# Tuning a minibinder against a Streptomycetaceae transglycosylase

The target is a transglycosylase SLT domain-containing protein from Streptomycetaceae, possibly a single domain of it.

Target sequence: MERTSKPSYPDNLNGWVAEAVDVMRTRGIPGSAAAIHVAIEHESGGDPDATNYDDLNARAKNNSRGLMQVVPTTFRAYHVPGTSWDITDPVANICAACAYAADTYGSIDNVVATRCGGKCWKGY

Starting binder: QSLFQRILVGLARLLRRAFEAGLDEIAEQVEAAIGSMEEYASEHDDLDDPEVNQRFAEMLRSLAREFAAQ

Predicted starting complex, target first:
């Protein structure tokens, strides 16, 4: 359960994205709420508990998790200070994904742009 | 940050540089290297094996050298 020191963010998808963008802004991580929403819709449909189970359970140690389907090794490498260490935490998941996208693609907006604004989604 | 994580970050940054340079074949190889590390992590609890990380680090160095040669 995520708790903030300010009651300015509702506990729903819009609130989670708004909080993540504010954290990203503080940390210098590029990314727009619009691009994040596009990516979330394709990756998890807005479900913070989403887990990709392509692999057998015996091989499930690095399965993609959460709103932006981040793998645990990426989450640990790109964890954003001040956010939860729970990979399924909505704000932590979004922030780590966008930090990874910044290093890999320049920004999450660039990911969305190279997927035709979302119309030709192939993950990231 | 562990050595495994540092190698992943290095590959991510190399991937960005390959994309920016239009070097599609190198970008594909860097993506495959990232995928190999992620697959390894899905199969193993311990990511601190020095021989394994040496092989991944050699992968990163080889790809970085190929990139620099373009």

All structures here are computer models, and every effect on binding is predicted from them rather than measured.

## 1. S42L

For the S42L variant, binding to the target probably deteriorates. Ser42, in the binder's second helix, rests against the target's Asn62 and shares a backbone hydrogen bond with Lys61. With leucine, no reliable complex emerges. A bulky, greasy side chain may fit poorly against this polar loop. The starting binder remains the working design.

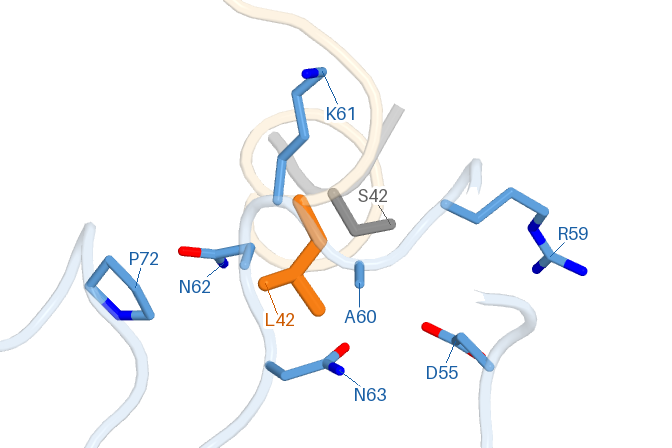
S42L near the target's Arg59, Lys61 and Asn62, with the old side chain gray, the new one orange and target residues blue. Throughout, dashed lines are the polar contacts of just the one model drawn; the discussion ignores those that don't recur across predictions.

## 2. R13Y

R13Y likely makes a looser binder than the working design. Arg13, in the first helix, forms a salt bridge with the target's Asp103. Tyrosine has no positive charge to offer, which may be why the model cannot place this variant with confidence. Arg13 stays.

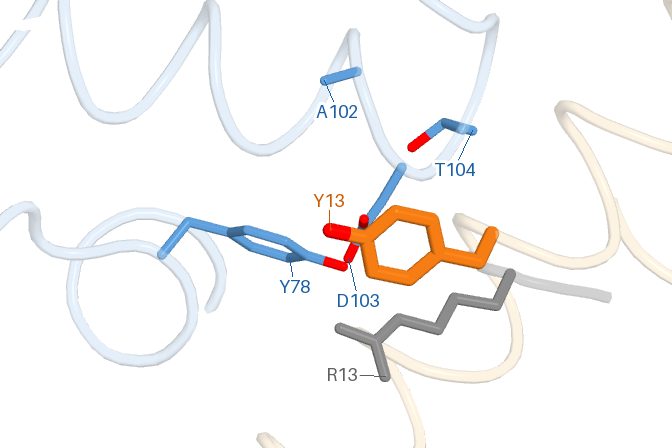
R13Y beside the target's Ala102, Asp103 and Thr104.

## 3. L8H

The binder is altered by L8H, and its predicted grip loosens. Leu8, in the first helix, leans against the target's Thr73, whereas the histidine variant has no dependable docking position. A polar ring is presumably a poor substitute for leucine beside threonine's methyl group. The swap is dropped.

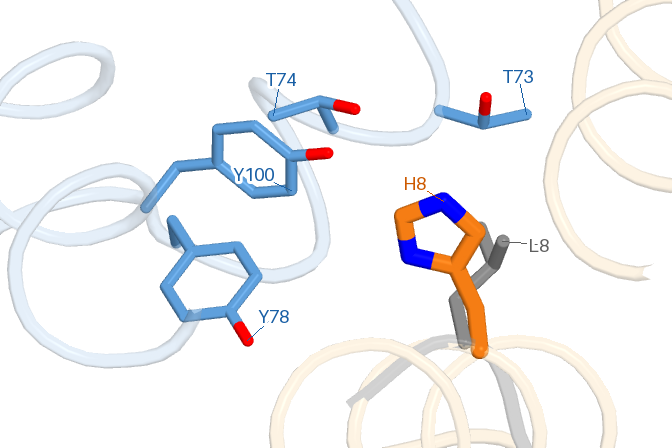
L8H with the target's Thr73, Thr74, Tyr78 and Tyr100.

## 4. V9I

With V9I, binding probably improves. Val9, in the first helix, touches the target's Tyr78. Isoleucine keeps that contact and also reaches Ala77. Its extra carbon seems to cover more of this hydrophobic patch while preserving valine's branched shape. This variant becomes the working design.

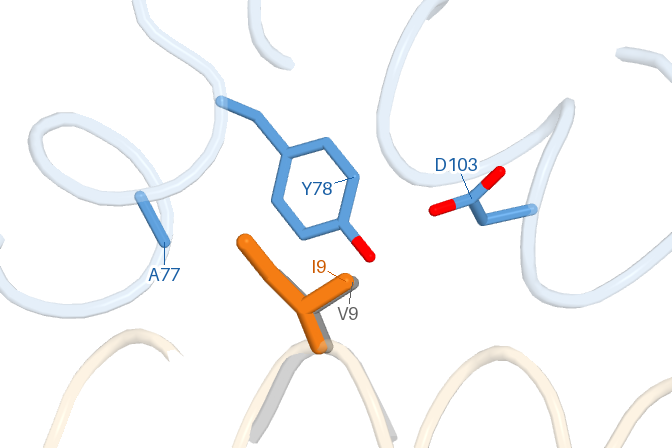
V9I near the target's Ala77, Tyr78 and Asp103.

## 5. Q5D

Q5D likely makes a much tighter binder. Gln5, early in the first helix, lies against the target's Arg76 and Ala77. Aspartate still touches Ala77 and forms a salt bridge with Arg76, while the binder's Ser2 gains a hydrogen bond to the same arginine. Giving that positive charge a negative partner plausibly explains the gain. The working design now carries Q5D and V9I.

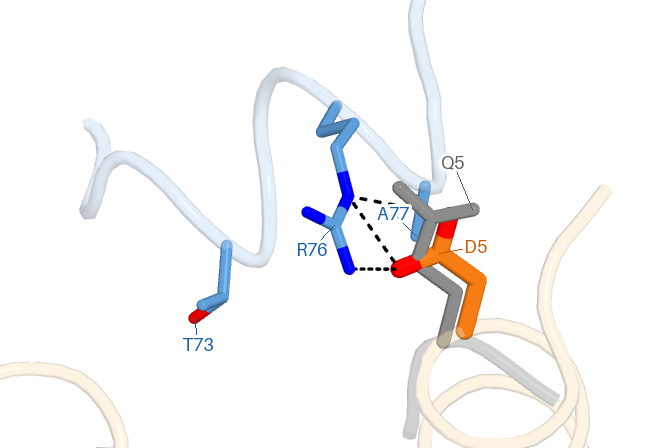
Q5D facing the target's Thr73, Arg76 and Ala77.

## 6. A32S

After A32S, the binder's modelled grip is far weaker. Ala32, in the second helix, has no lasting contact with the target, yet the serine variant yields no trustworthy complex. The contacts do not explain this. Serine favors helices less than alanine does, so the binder's own fold may suffer. Ala32 is retained.

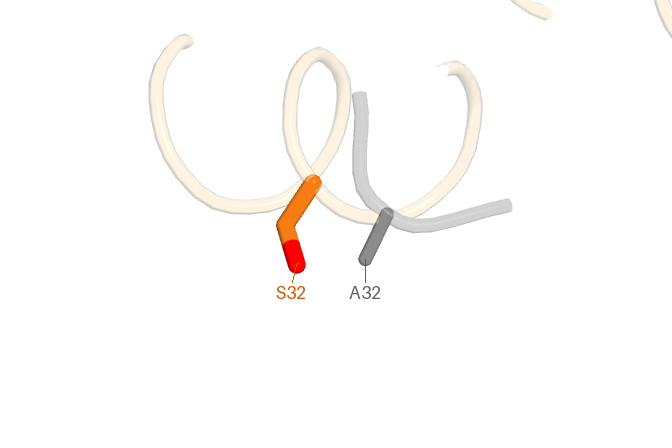
A32S, with no target residue close enough to be drawn.

## 7. D5Q/L47I

For the D5Q/L47I variant, binding probably deteriorates sharply. Glutamine at binder position 5 still touches the target's Ala77, but the salt bridge to Arg76 disappears, as does Ser2's hydrogen bond. Position 47, in a binder loop, only grazes Thr73 and Arg76 as either leucine or isoleucine. Since D5Q undoes the large gain of variant 5, it is the likelier cause, although L47I may contribute. Neither swap is kept.

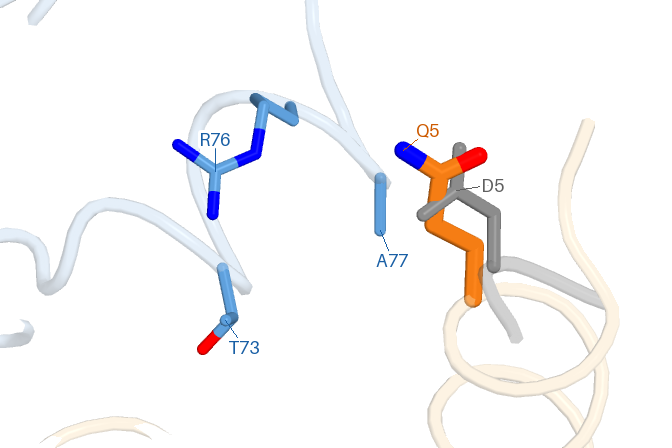
The D5Q swap beside the target's Thr73, Arg76 and Ala77.

## 8. D5Y/I34M

D5Y/I34M likely makes the binder looser. Tyrosine at position 5 spreads over the target's Thr73, Arg76 and Ala77, but Arg76 loses both its salt bridge and its hydrogen bond with the binder's Ser2. In the second helix, Met34 just brushes the target's Tyr100, as Ile34 does. Broader contact seems not to make up for the missing charge, though the two swaps cannot be judged separately. The working design stands.

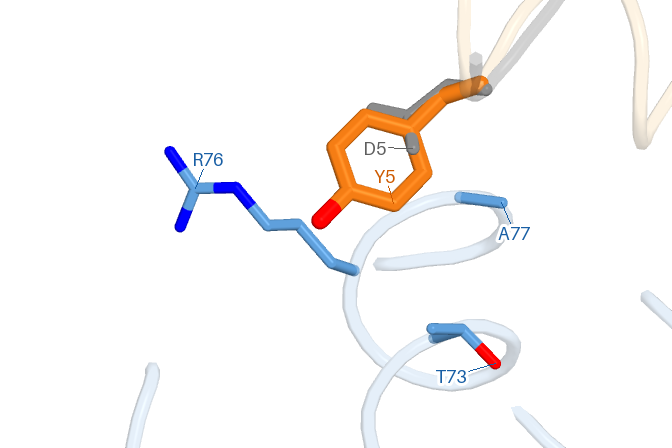
The D5Y swap with the target's Thr73, Arg76 and Ala77.

## 9. Q1H/F4Y

The binder is altered by Q1H/F4Y, and its predicted hold slackens greatly. Gln1, at the binder's tip, hydrogen-bonds to the backbone of the target's Ala77, and Phe4, in the first helix, sits against Thr73. The variant's placement is too uncertain to show new contacts. Histidine may miss the hydrogen bond, or tyrosine's hydroxyl may be awkward to accommodate. Both swaps are discarded.

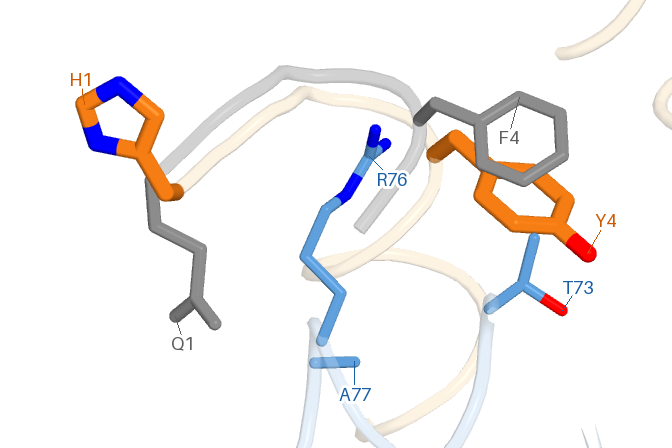
Q1H and F4Y near the target's Thr73, Arg76 and Ala77.

## 10. E38K

With E38K, binding probably becomes much worse. Glu38, in the second helix, lies against the target's Val71. Lysine does too, and its backbone hydrogen-bonds to Asn62, as Glu38's does in the starting model. Elsewhere, the binder's Phe19 loses contact with the target's Tyr105. The local contacts hardly explain the drop, but a positive charge near the target's Arg59 and Lys61 could be unfavorable and shift the binder. Glu38 stays.

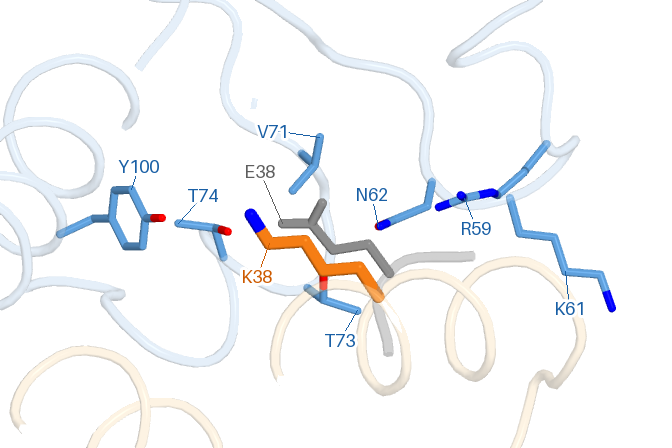
E38K among the target's Arg59, Lys61, Asn62 and Val71.

## 11. D49G/E58D

D49G/E58D likely makes a tighter binder than the working design. Position 49 lies in a binder loop and position 58 in the third helix, and neither holds a steady contact with the target before or after. The interface therefore offers no explanation. Glycine might let the loop relax, but the gain cannot be assigned to either swap. Both join the working design.

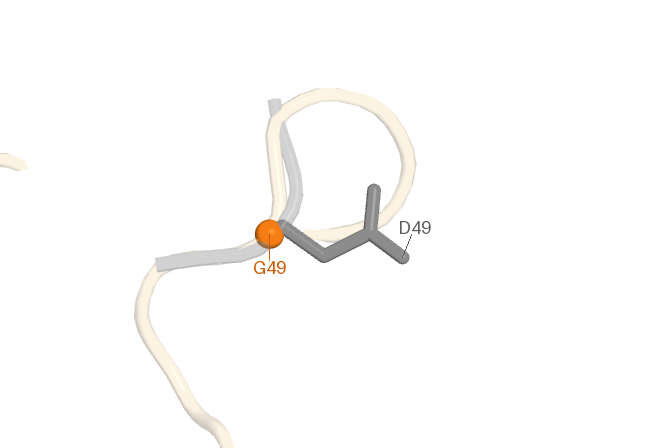
The D49G swap, with no target residue near enough to appear.

## 12. I9V/F19R

After I9V/F19R, the binder's computed grip is much looser. Ile9 covers the target's Ala77 and Tyr78, while Phe19, further along the first helix, meets Tyr105. The model finds no convincing arrangement for the variant. I9V reverses an earlier gain and F19R replaces an aromatic ring with a charged group, so either could do harm. The pair is set aside.

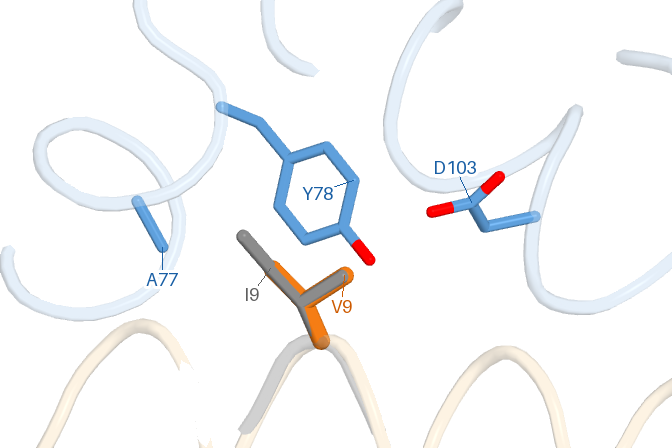
The I9V swap near the target's Ala77, Tyr78 and Asp103.

## 13. F19R

For F19R alone, binding probably deteriorates severely. Phe19's contact with the target's Tyr105 gives way to a complex that cannot be modelled reliably, even with Ile9 in place. This swap is thus enough to produce a large predicted loss, which suggests that Tyr105 prefers a nonpolar neighbor. Phe19 is kept.

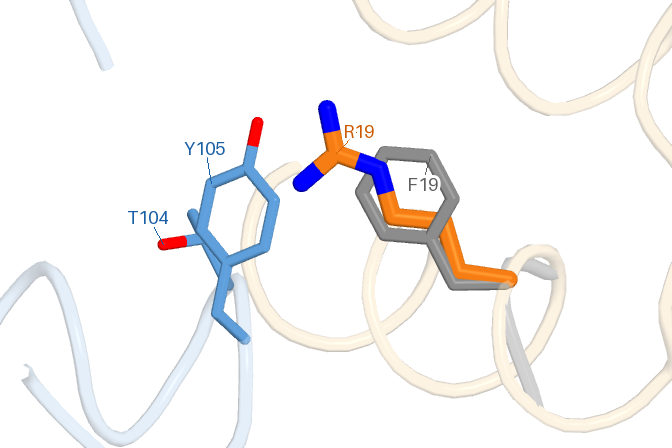
F19R beside the target's Thr104 and Tyr105.

## 14. F19V

F19V likely makes a far looser binder. Valine is nonpolar, but it is much shorter than phenylalanine and less comfortable in a helix, and the variant has no well-defined position on the target. Taken with F19R, this suggests that the contact with the target's Tyr105 needs the reach and flat face of a ring. The working design is unchanged.

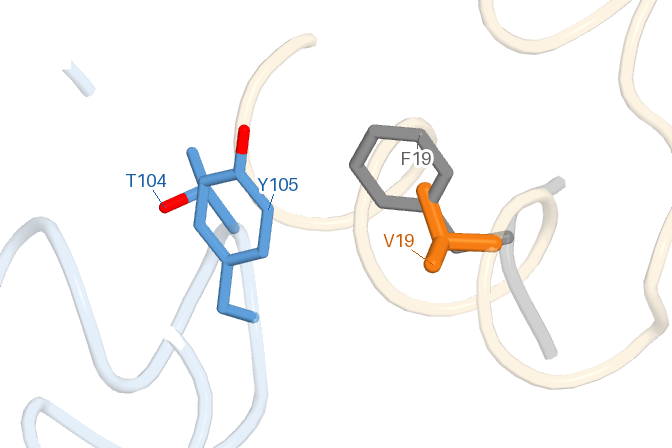
F19V next to the target's Thr104 and Tyr105.

## 15. D5N

The binder is altered by D5N, and its predicted grip weakens markedly. Asp5 touches the target's Ala77 and pairs with Arg76. Asparagine has nearly the same shape without the charge, and no credible complex results. Together with the glutamine and tyrosine variants, this points to negative charge as what matters here. Asp5 remains.

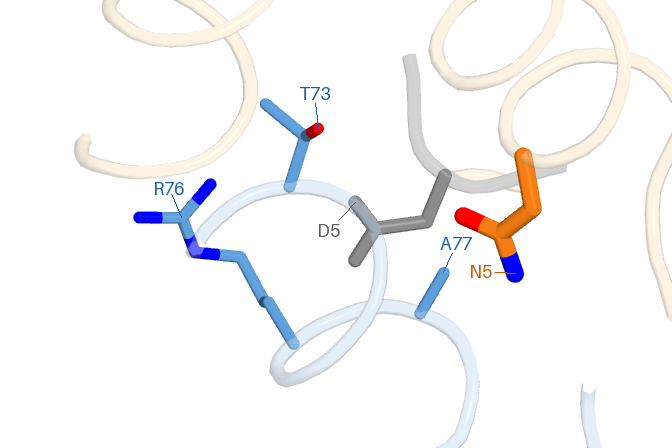
D5N facing the target's Thr73, Arg76 and Ala77.

## 16. E38H

With E38H, binding probably falls off steeply. Glu38 touches the target's Val71 and hydrogen-bonds through its backbone to Asn62. With histidine, the docking becomes uncertain. Like lysine, histidine removes the negative charge, and its stiff ring may also fit less well than a flexible chain. The swap is dropped.

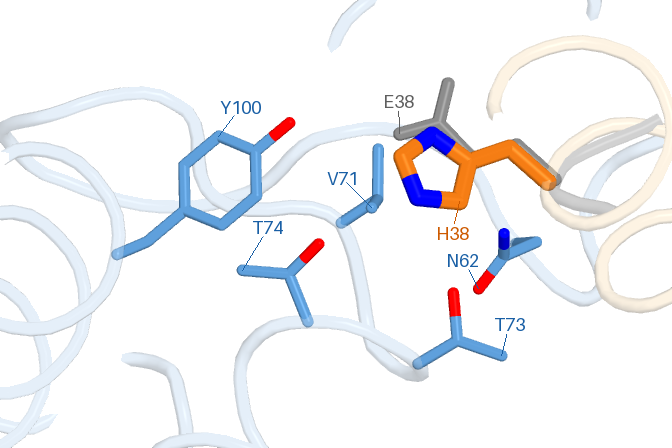
E38H near the target's Asn62, Val71 and Tyr100.

## 17. E38S

E38S likely makes the binder much looser. Serine hydrogen-bonds to the target's Asn62 but no longer reaches Val71, and the binder's Leu15 loses contact with Thr104. Long, ring-shaped and small replacements all do poorly here, so glutamate's charge, perhaps together with its length, appears to matter. Glu38 is retained.

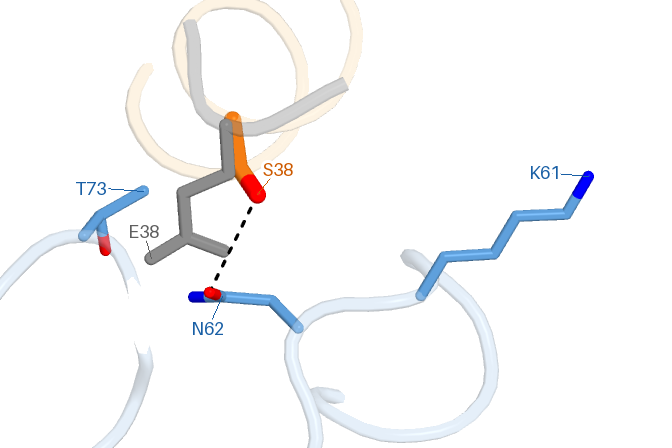
E38S with the target's Lys61, Asn62 and Thr73.

## The final design

The best design is variant 11, which carries Q5D/V9I/D49G/E58D. It is predicted to bind far better than the starting binder, and its interface is modelled with confidence.

Final binder: QSLFDRILIGLARLLRRAFEAGLDEIAEQVEAAIGSMEEYASEHDDLDGPEVNQRFADMLRSLAREFAAQ

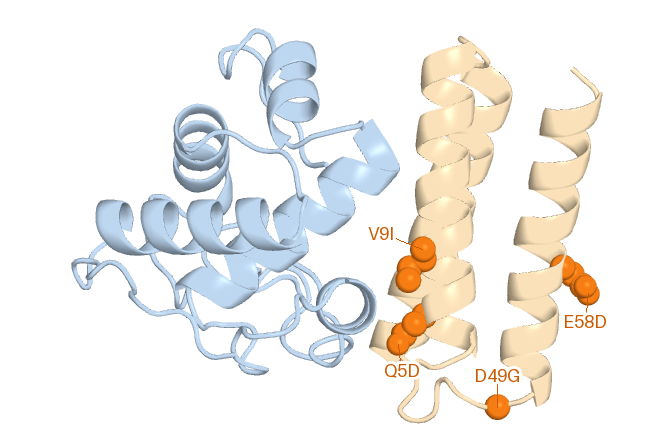
The whole final complex, with the target pale blue, the binder pale orange and side chains that differ from the start as orange spheres.

## What this target wants from a binder

The predictions favor a first helix that matches the target's charges and covers its nonpolar patches. The clearest preference is for a negative charge at binder position 5, where aspartate pairs with the target's Arg76. Position 13 favors a positive arginine opposite Asp103. Isoleucine suits position 9, against Ala77 and Tyr78, and an aromatic phenylalanine suits position 19, against Tyr105. Leucine is preferred to histidine at position 8, although its contact with Thr73 is not evident in the final model.

In the second helix, the predictions favor glutamate at position 38, beside the target's Asn62 and Val71. They also prefer a small serine to leucine at position 42, which ends up against Arg59.

Other binder residues support the modelled interface but are not tested individually. Gln1 bonds to the backbone of Ala77, Phe4 meets Thr73, Leu15 meets Thr104, and Arg16 lies along the stretch from Ala102 to Tyr105. Ala41 touches Asn62, and Asp45 forms a salt bridge with Lys61.

The models argue against removing the charge at positions 5, 13 or 38, and against giving up the ring at position 19. They also warn against treating residues outside the interface as free to change, since A32S brings a large predicted loss while D49G/E58D brings a gain.